# Variants of a minibinder against adenosylmethionine decarboxylase

The target is adenosylmethionine decarboxylase from Neisseriaceae.

Target sequence: MQPENHGLLDLYGCDVESLKDEGRLKNWLSEAAEAAGATILGSHFHTFGGEGGVTGVLLLAESHISIHTWPEHGFAAVDAFICGSSELETVRQILQTALQATNSEWTVYRRGSRWD

Starting binder sequence: SPDENLTEREYKNNVQAAKDSLIYFFDAFMAKGPPSVAVERAKKEFAQYLKDMLKHFAKLWKEIRKAQQ

Predicted complex (target, then binder):
Amino acid sequence: MQPENHGLLDLYGCDVESLKDEGRLKNWLSEAAEAAGATILGSHFHTFGGEGGVTGVLLLAESHISIHTWPEHGFAAVDAFICGSSELETVRQILQTALQATNSEWTVYRRGSRWD
Amino acid sequence: SPDENLTEREYKNNVQAAKDSLIYFFDAFMAKGPPSVAVERAKKEFAQYLKDMLKHFAKLWKEIRKAQQ
């Protein structure tokens, strides 16, 4: 298992209706994981009612991808705990395209930083 | 696949990592605005989501083990 290699992807200017759509988000996250060479074991998603966002996780054989959306800000945050930077770039390109995001960026968080 | 030799320990570690990630992002999700009825409802929904997630993955694990036999 790789130590503390978090790819935190922030997606801006996303299509608002897509950010509310649990089924589309699950499908796109699955496509991204498969394109990155991951084996998908399962998923679990929740839609916070009304105009609320979606929270979910895709469980992979040795890792996971999770997503949280803020439709009111056109924003999605993705945590992809996958080995290799090229695999993370594949996830970014697929999700940026699918969500019609106008910009995206990686942010690195050190594990346990909130406990300092 | 049914041929994947995934141990129970490895599976539980993956599930725990996924739970920890969701909690981390949920804290960020909740930190963006002032306390409100909507924030309190989201906290309750998220707590229930985590419980449902763990139940779902426990059922999934049973199916994976069955397929590996």

All structures and binding changes described here are computed predictions, not laboratory measurements.

## D3V

Binder D3 lies in a loop and has no stable contact with the target. Compared with the starting design, D3V is predicted to bind more strongly, and it becomes the baseline. The valine only grazes target T39 and L41, so the benefit may come from removing a charge beside a nonpolar patch.

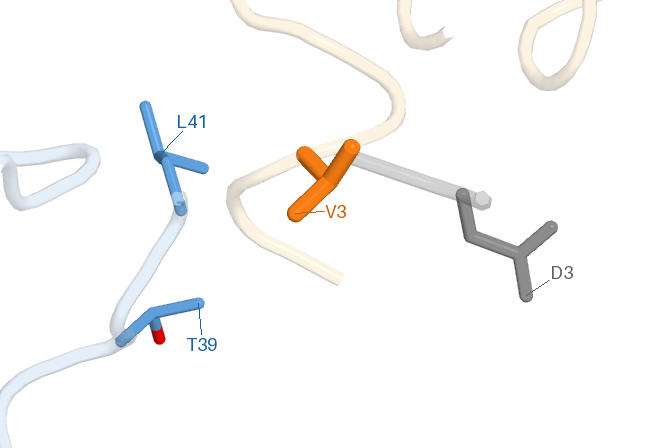
D3V near target T39 and L41, with the old side chain gray, the new one orange and target residues blue. These views use one predicted model apiece and draw its polar contacts as dashes; the text counts only contacts that most of the models share.

## P2V+F57V

Binder P2, in the same loop, rests on target T39, while F57 in helix 2 covers target S43, V57 and L59. With P2V+F57V, predicted binding suffers greatly. No reliable pose emerges. Loss of the ring over the target's hydrophobic strand residues is a plausible cause, although P2V may contribute.

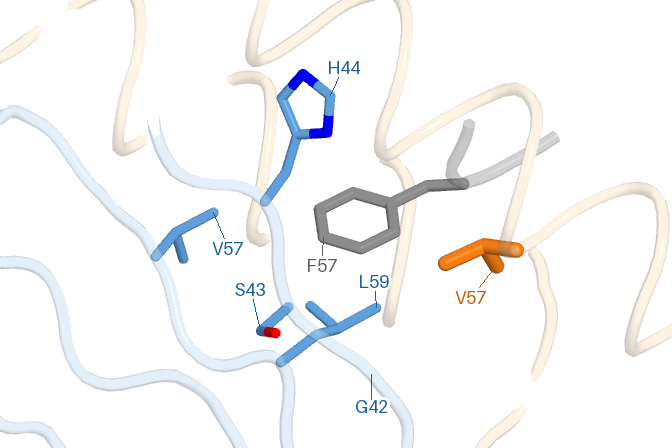
F57V laid onto the baseline pose, with target G42, S43, H44, V57 and L59.

## F29L+M30Q

In helix 1, binder F29 contacts target W70 and F75, and binder M30 contacts target F48 and H68. The modelled effect of F29L+M30Q is to weaken binding severely. The binder shifts, with L29 just brushing target W70 and Q30 finding no lasting partner. This aromatic region probably prefers large nonpolar side chains, but the two effects cannot be separated.

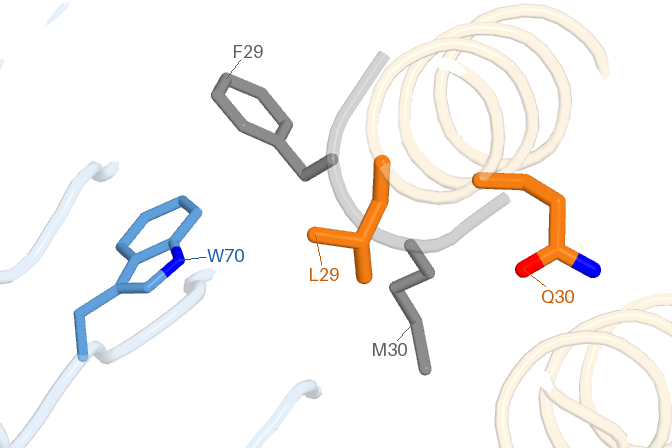
F29L+M30Q beside target W70.

## N14S

Binder N14, in helix 1, hydrogen-bonds to the backbone of target L60 and A61 and lies against S63. With N14S, binding is expected to decrease relative to the baseline. Serine bonds to the backbone of target S63 instead, and is probably too short to bridge the sites that the amide reaches.

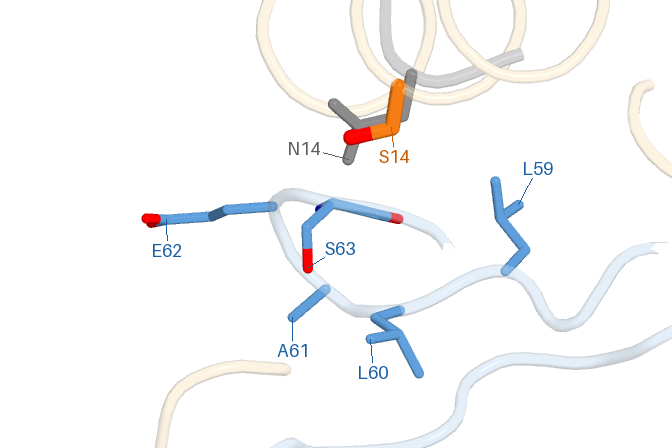
N14S with target L59, L60, A61, E62 and S63.

## Y11M

Binder Y11, in helix 1, lies across target L41 and L59. After Y11M, the binder is predicted to hold the target far more loosely than the baseline does. Methionine touches the same leucines, so the contacts alone do not explain the loss. A flat, rigid ring may cover them better than a flexible chain.

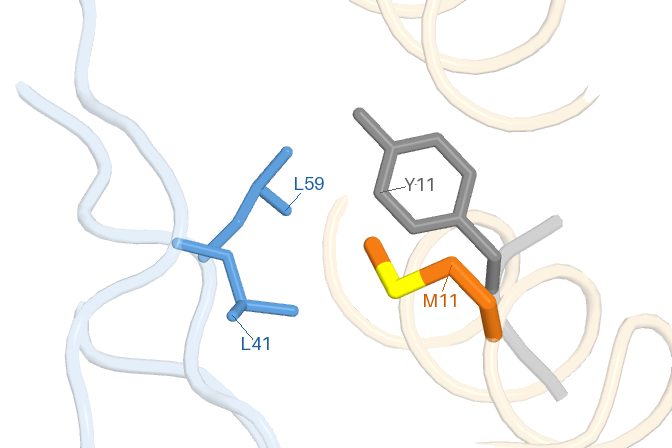
Y11M with target L41 and L59.

## F25R+M30E

Binder F25, in helix 1, sits against target A77 and D79, and binder M30 against target F48 and H68. When F25R+M30E is tried, modelled binding drops sharply. R25 meets target H68 and forms a salt bridge with D79, but E30 has no stable contact. The pose moves, and binder N14 loses its bond to target L60. Placing a charge where methionine met aromatic rings may be responsible, though this pair cannot establish that.

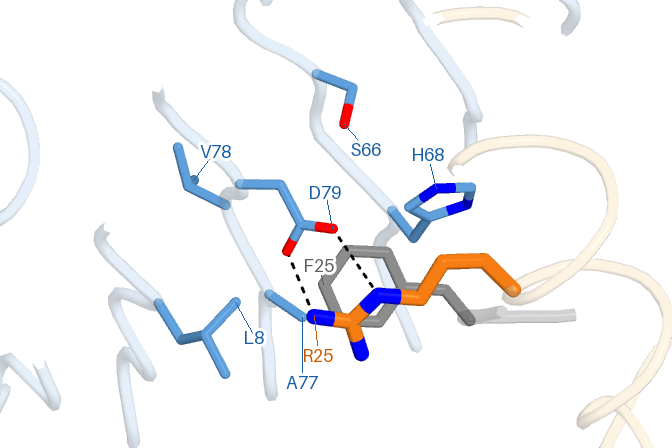
F25R with target L8, S66, H68, A77, V78 and D79.

## F25N

Here binder F25 alone changes, giving up the ring next to target A77 and D79. Against the baseline, F25N is predicted to be about equivalent, and it is not kept. Asparagine only skims target S66, A77 and D79, which suggests that the phenyl ring contributes little beside this acidic residue.

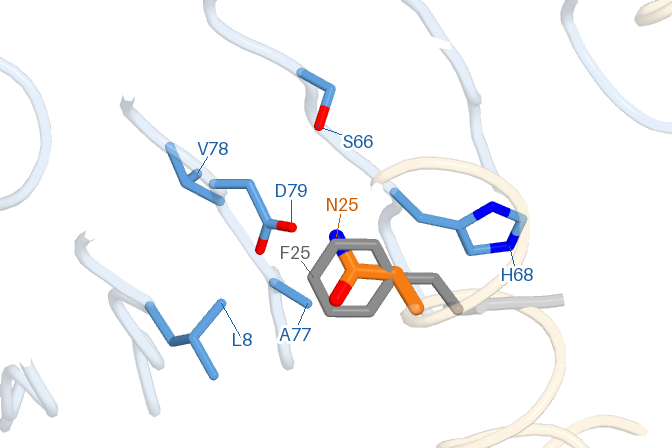
F25N with target L8, S66, H68, A77, V78 and D79.

## Y11V+A42V

Binder Y11 covers target L41 and L59, while A42 in helix 2 scarcely reaches target F48. With Y11V+A42V, computed binding suffers heavily. V42 gains packing against target H46 and F48, but V11 loses its hold on both leucines. Given the Y11M result, removal of the tyrosine is the likelier cause.

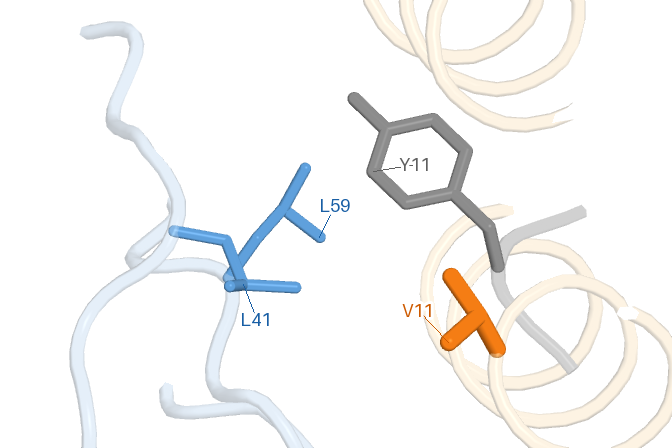
Y11V with target L41 and L59.

## V15I+I64W

Binder V15, in helix 1, contacts target L59, and I64, in helix 2, contacts target L41. The predicted effect of V15I+I64W is to weaken binding greatly. I15 keeps its partner, but W64 makes no stable contact and binder L60 also parts from target L41. Tryptophan may be too bulky here, although V15I is not tested separately.

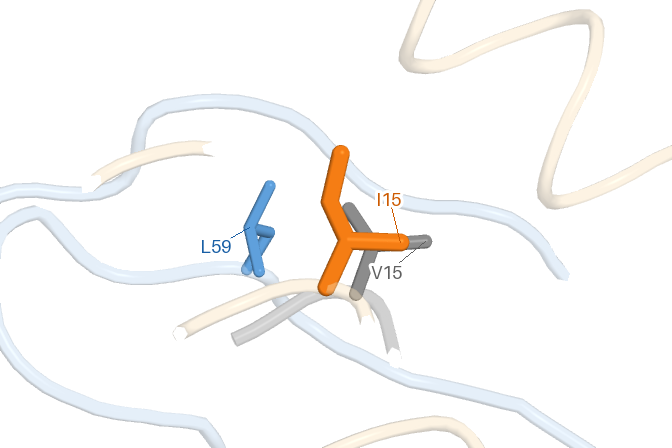
V15I beside target L59.

## V3Q

Binder V3, carried forward from the first variant, lightly touches target T39 and L41. With V3Q, binding is expected to fall far below the baseline. Glutamine grazes the same residues, so the contacts leave this unexplained. Valine outperforms both aspartate and glutamine, suggesting a preference for a compact nonpolar side chain.

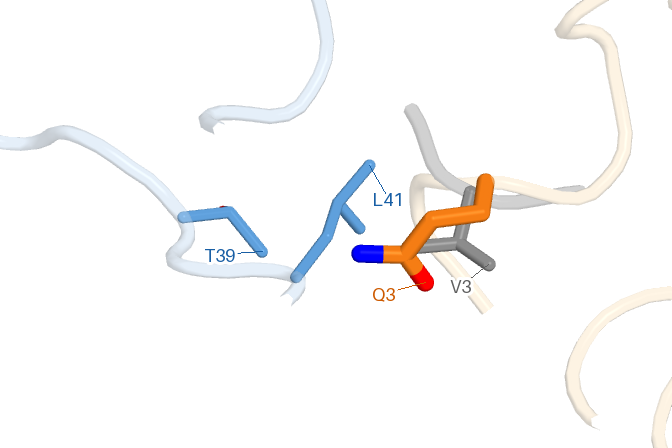
V3Q near target T39 and L41.

## G33L+Y49F

Binder G33 is a loop residue with no lasting target contact. Y49, in helix 2, lies against target H44, F45, H46 and T55 and hydrogen-bonds to the H44 backbone. After G33L+Y49F, the binder is predicted to hold the target more tightly, and both mutations join the baseline.

F49 keeps the packing without the hydrogen bond, while binder H56 and the backbone of M53 gain bonds to target H44. Removing the hydroxyl may let helix 2 settle better on this strand. L33 has no stable target contact, but could act through the shape of the loop.

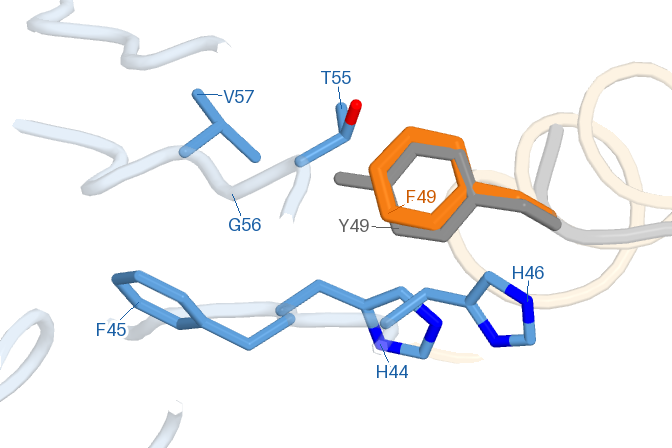
Y49F with target H44, F45, H46, T55, G56 and V57.

## F29W

In the new baseline, binder F29 touches target W70, F75 and A77. When F29W is tried, modelled binding holds roughly steady, and phenylalanine is retained. Tryptophan keeps target W70 and exchanges the other partners for F48 and H68, apparently an even trade within the aromatic region.

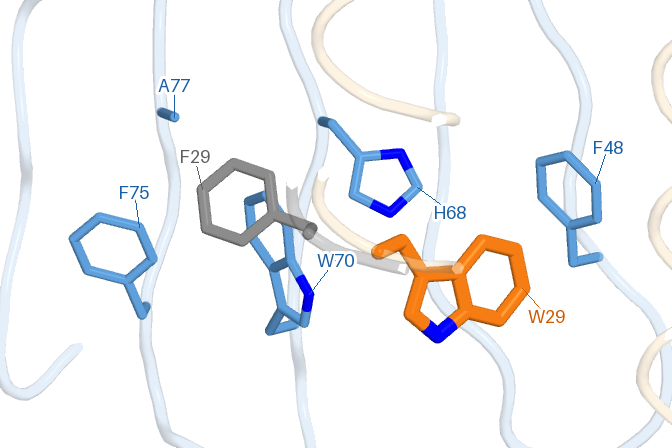
F29W with target F48, H68, W70, F75 and A77.

## L22Q+E45V

Binder L22, in helix 1, contacts target V57 and S66. E45, in helix 2, rests on target F48 and hydrogen-bonds to H46 and the G49 backbone. Compared with the baseline, L22Q+E45V is predicted to bind far more weakly. Q22 retains only target V57, and V45 only target F48. Both a polar group on a nonpolar surface and the lost hydrogen bonds could contribute.

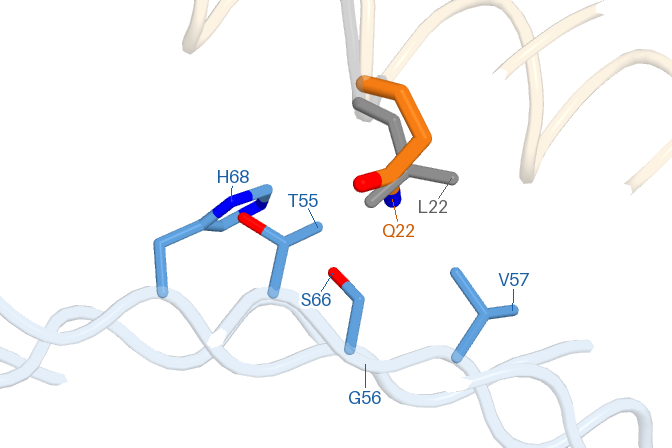
L22Q with target T55, G56, V57, S66 and H68.

## F25R

Binder F25 now lies against target L8 and D79. With F25R alone, predicted binding improves, and this variant becomes the baseline. Arginine packs along target L8, A77 and D79, forms salt bridges with D10 and D79, and hydrogen-bonds to the V78 backbone.

Its long stem probably replaces the ring's packing while its charged tip pairs with the acids, which neither phenylalanine nor asparagine can neutralize. This points to M30E as the liability in F25R+M30E, although the baseline has changed in between.

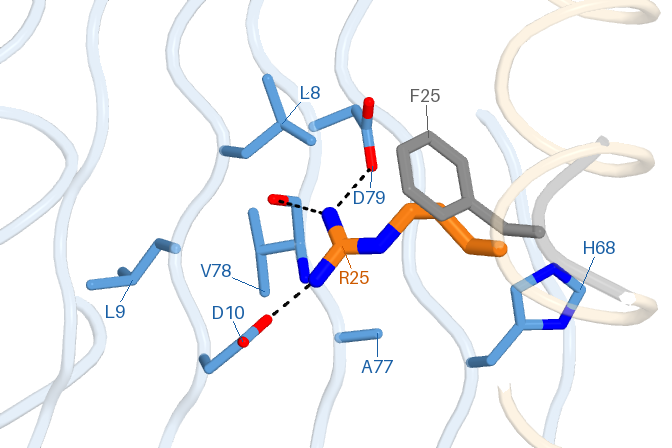
F25R with target L8, L9, D10, H68, A77, V78 and D79.

## N14F+F26T

Binder N14 bonds to the backbone of target L60 and A61, and F26, also in helix 1, contacts target F48 and H68. The computed effect of N14F+F26T is a large loss of binding. F14 lies along target A61, E62 and S63 but cannot supply the amide's hydrogen bonds, and T26 hardly reaches target H68. Either loss could matter, and the first is consistent with N14S.

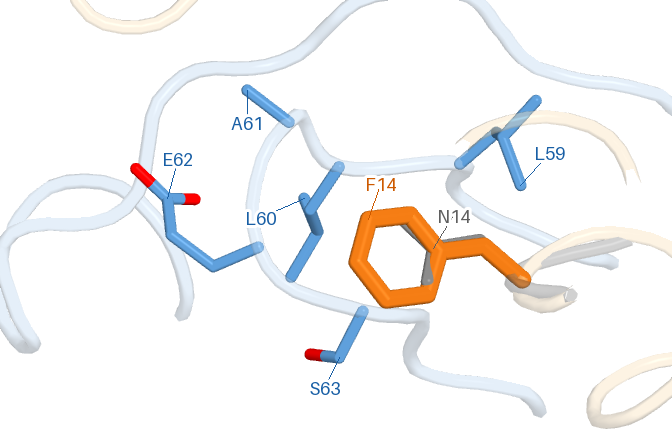
N14F with target L59, L60, A61, E62 and S63.

## A17D

Binder A17, in helix 1, makes only glancing contact with target S63 and H64. With A17D, binding is expected to stay about level with the baseline, and the mutation is not kept. Aspartate touches target F81 without forming a salt bridge, which suggests a peripheral, tolerant position.

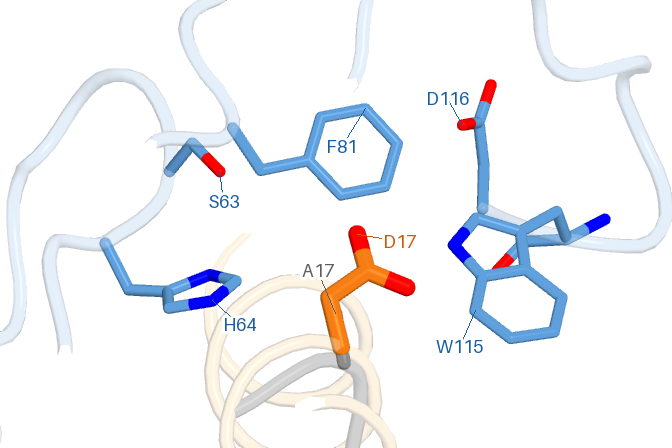
A17D with target S63, H64, F81, W115 and D116.

## D3V+F25R+G33L+Y49F

The best design overall carries D3V+F25R+G33L+Y49F. It is predicted to bind far better than the starting design, with a confidently modelled interface.

Final binder sequence: SPVENLTEREYKNNVQAAKDSLIYRFDAFMAKLPPSVAVERAKKEFAQFLKDMLKHFAKLWKEIRKAQQ

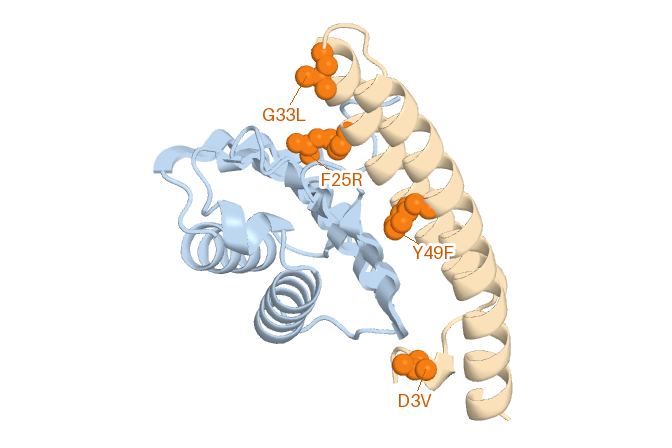
The final complex, with the target pale blue, the binder pale orange and the side chains changed by D3V+F25R+G33L+Y49F as orange spheres.

The predictions favor a binder that covers the target's strands with nonpolar side chains. Binder Y11, V15, F57 and I64 cover the patch around target L41 and L59, with valine preferred nearby at position 3. Binder F49 lies along target H44 to H46, L22 and F26 meet target H68, and either phenylalanine or tryptophan at position 29 suits target W70.

Polar residues are favored where they have specific partners: binder N14 for the backbone of target L60 and A61, R25 for target D10 and D79, and probably E45 for target H46 and G49.

The predictions disfavor replacing the ring at binder position 11, losing the amide at 14, or placing a polar residue at 3. Paired mutations argue less directly against smaller side chains at 26, 29 and 57, polar ones at 22 and 30, and tryptophan at 64.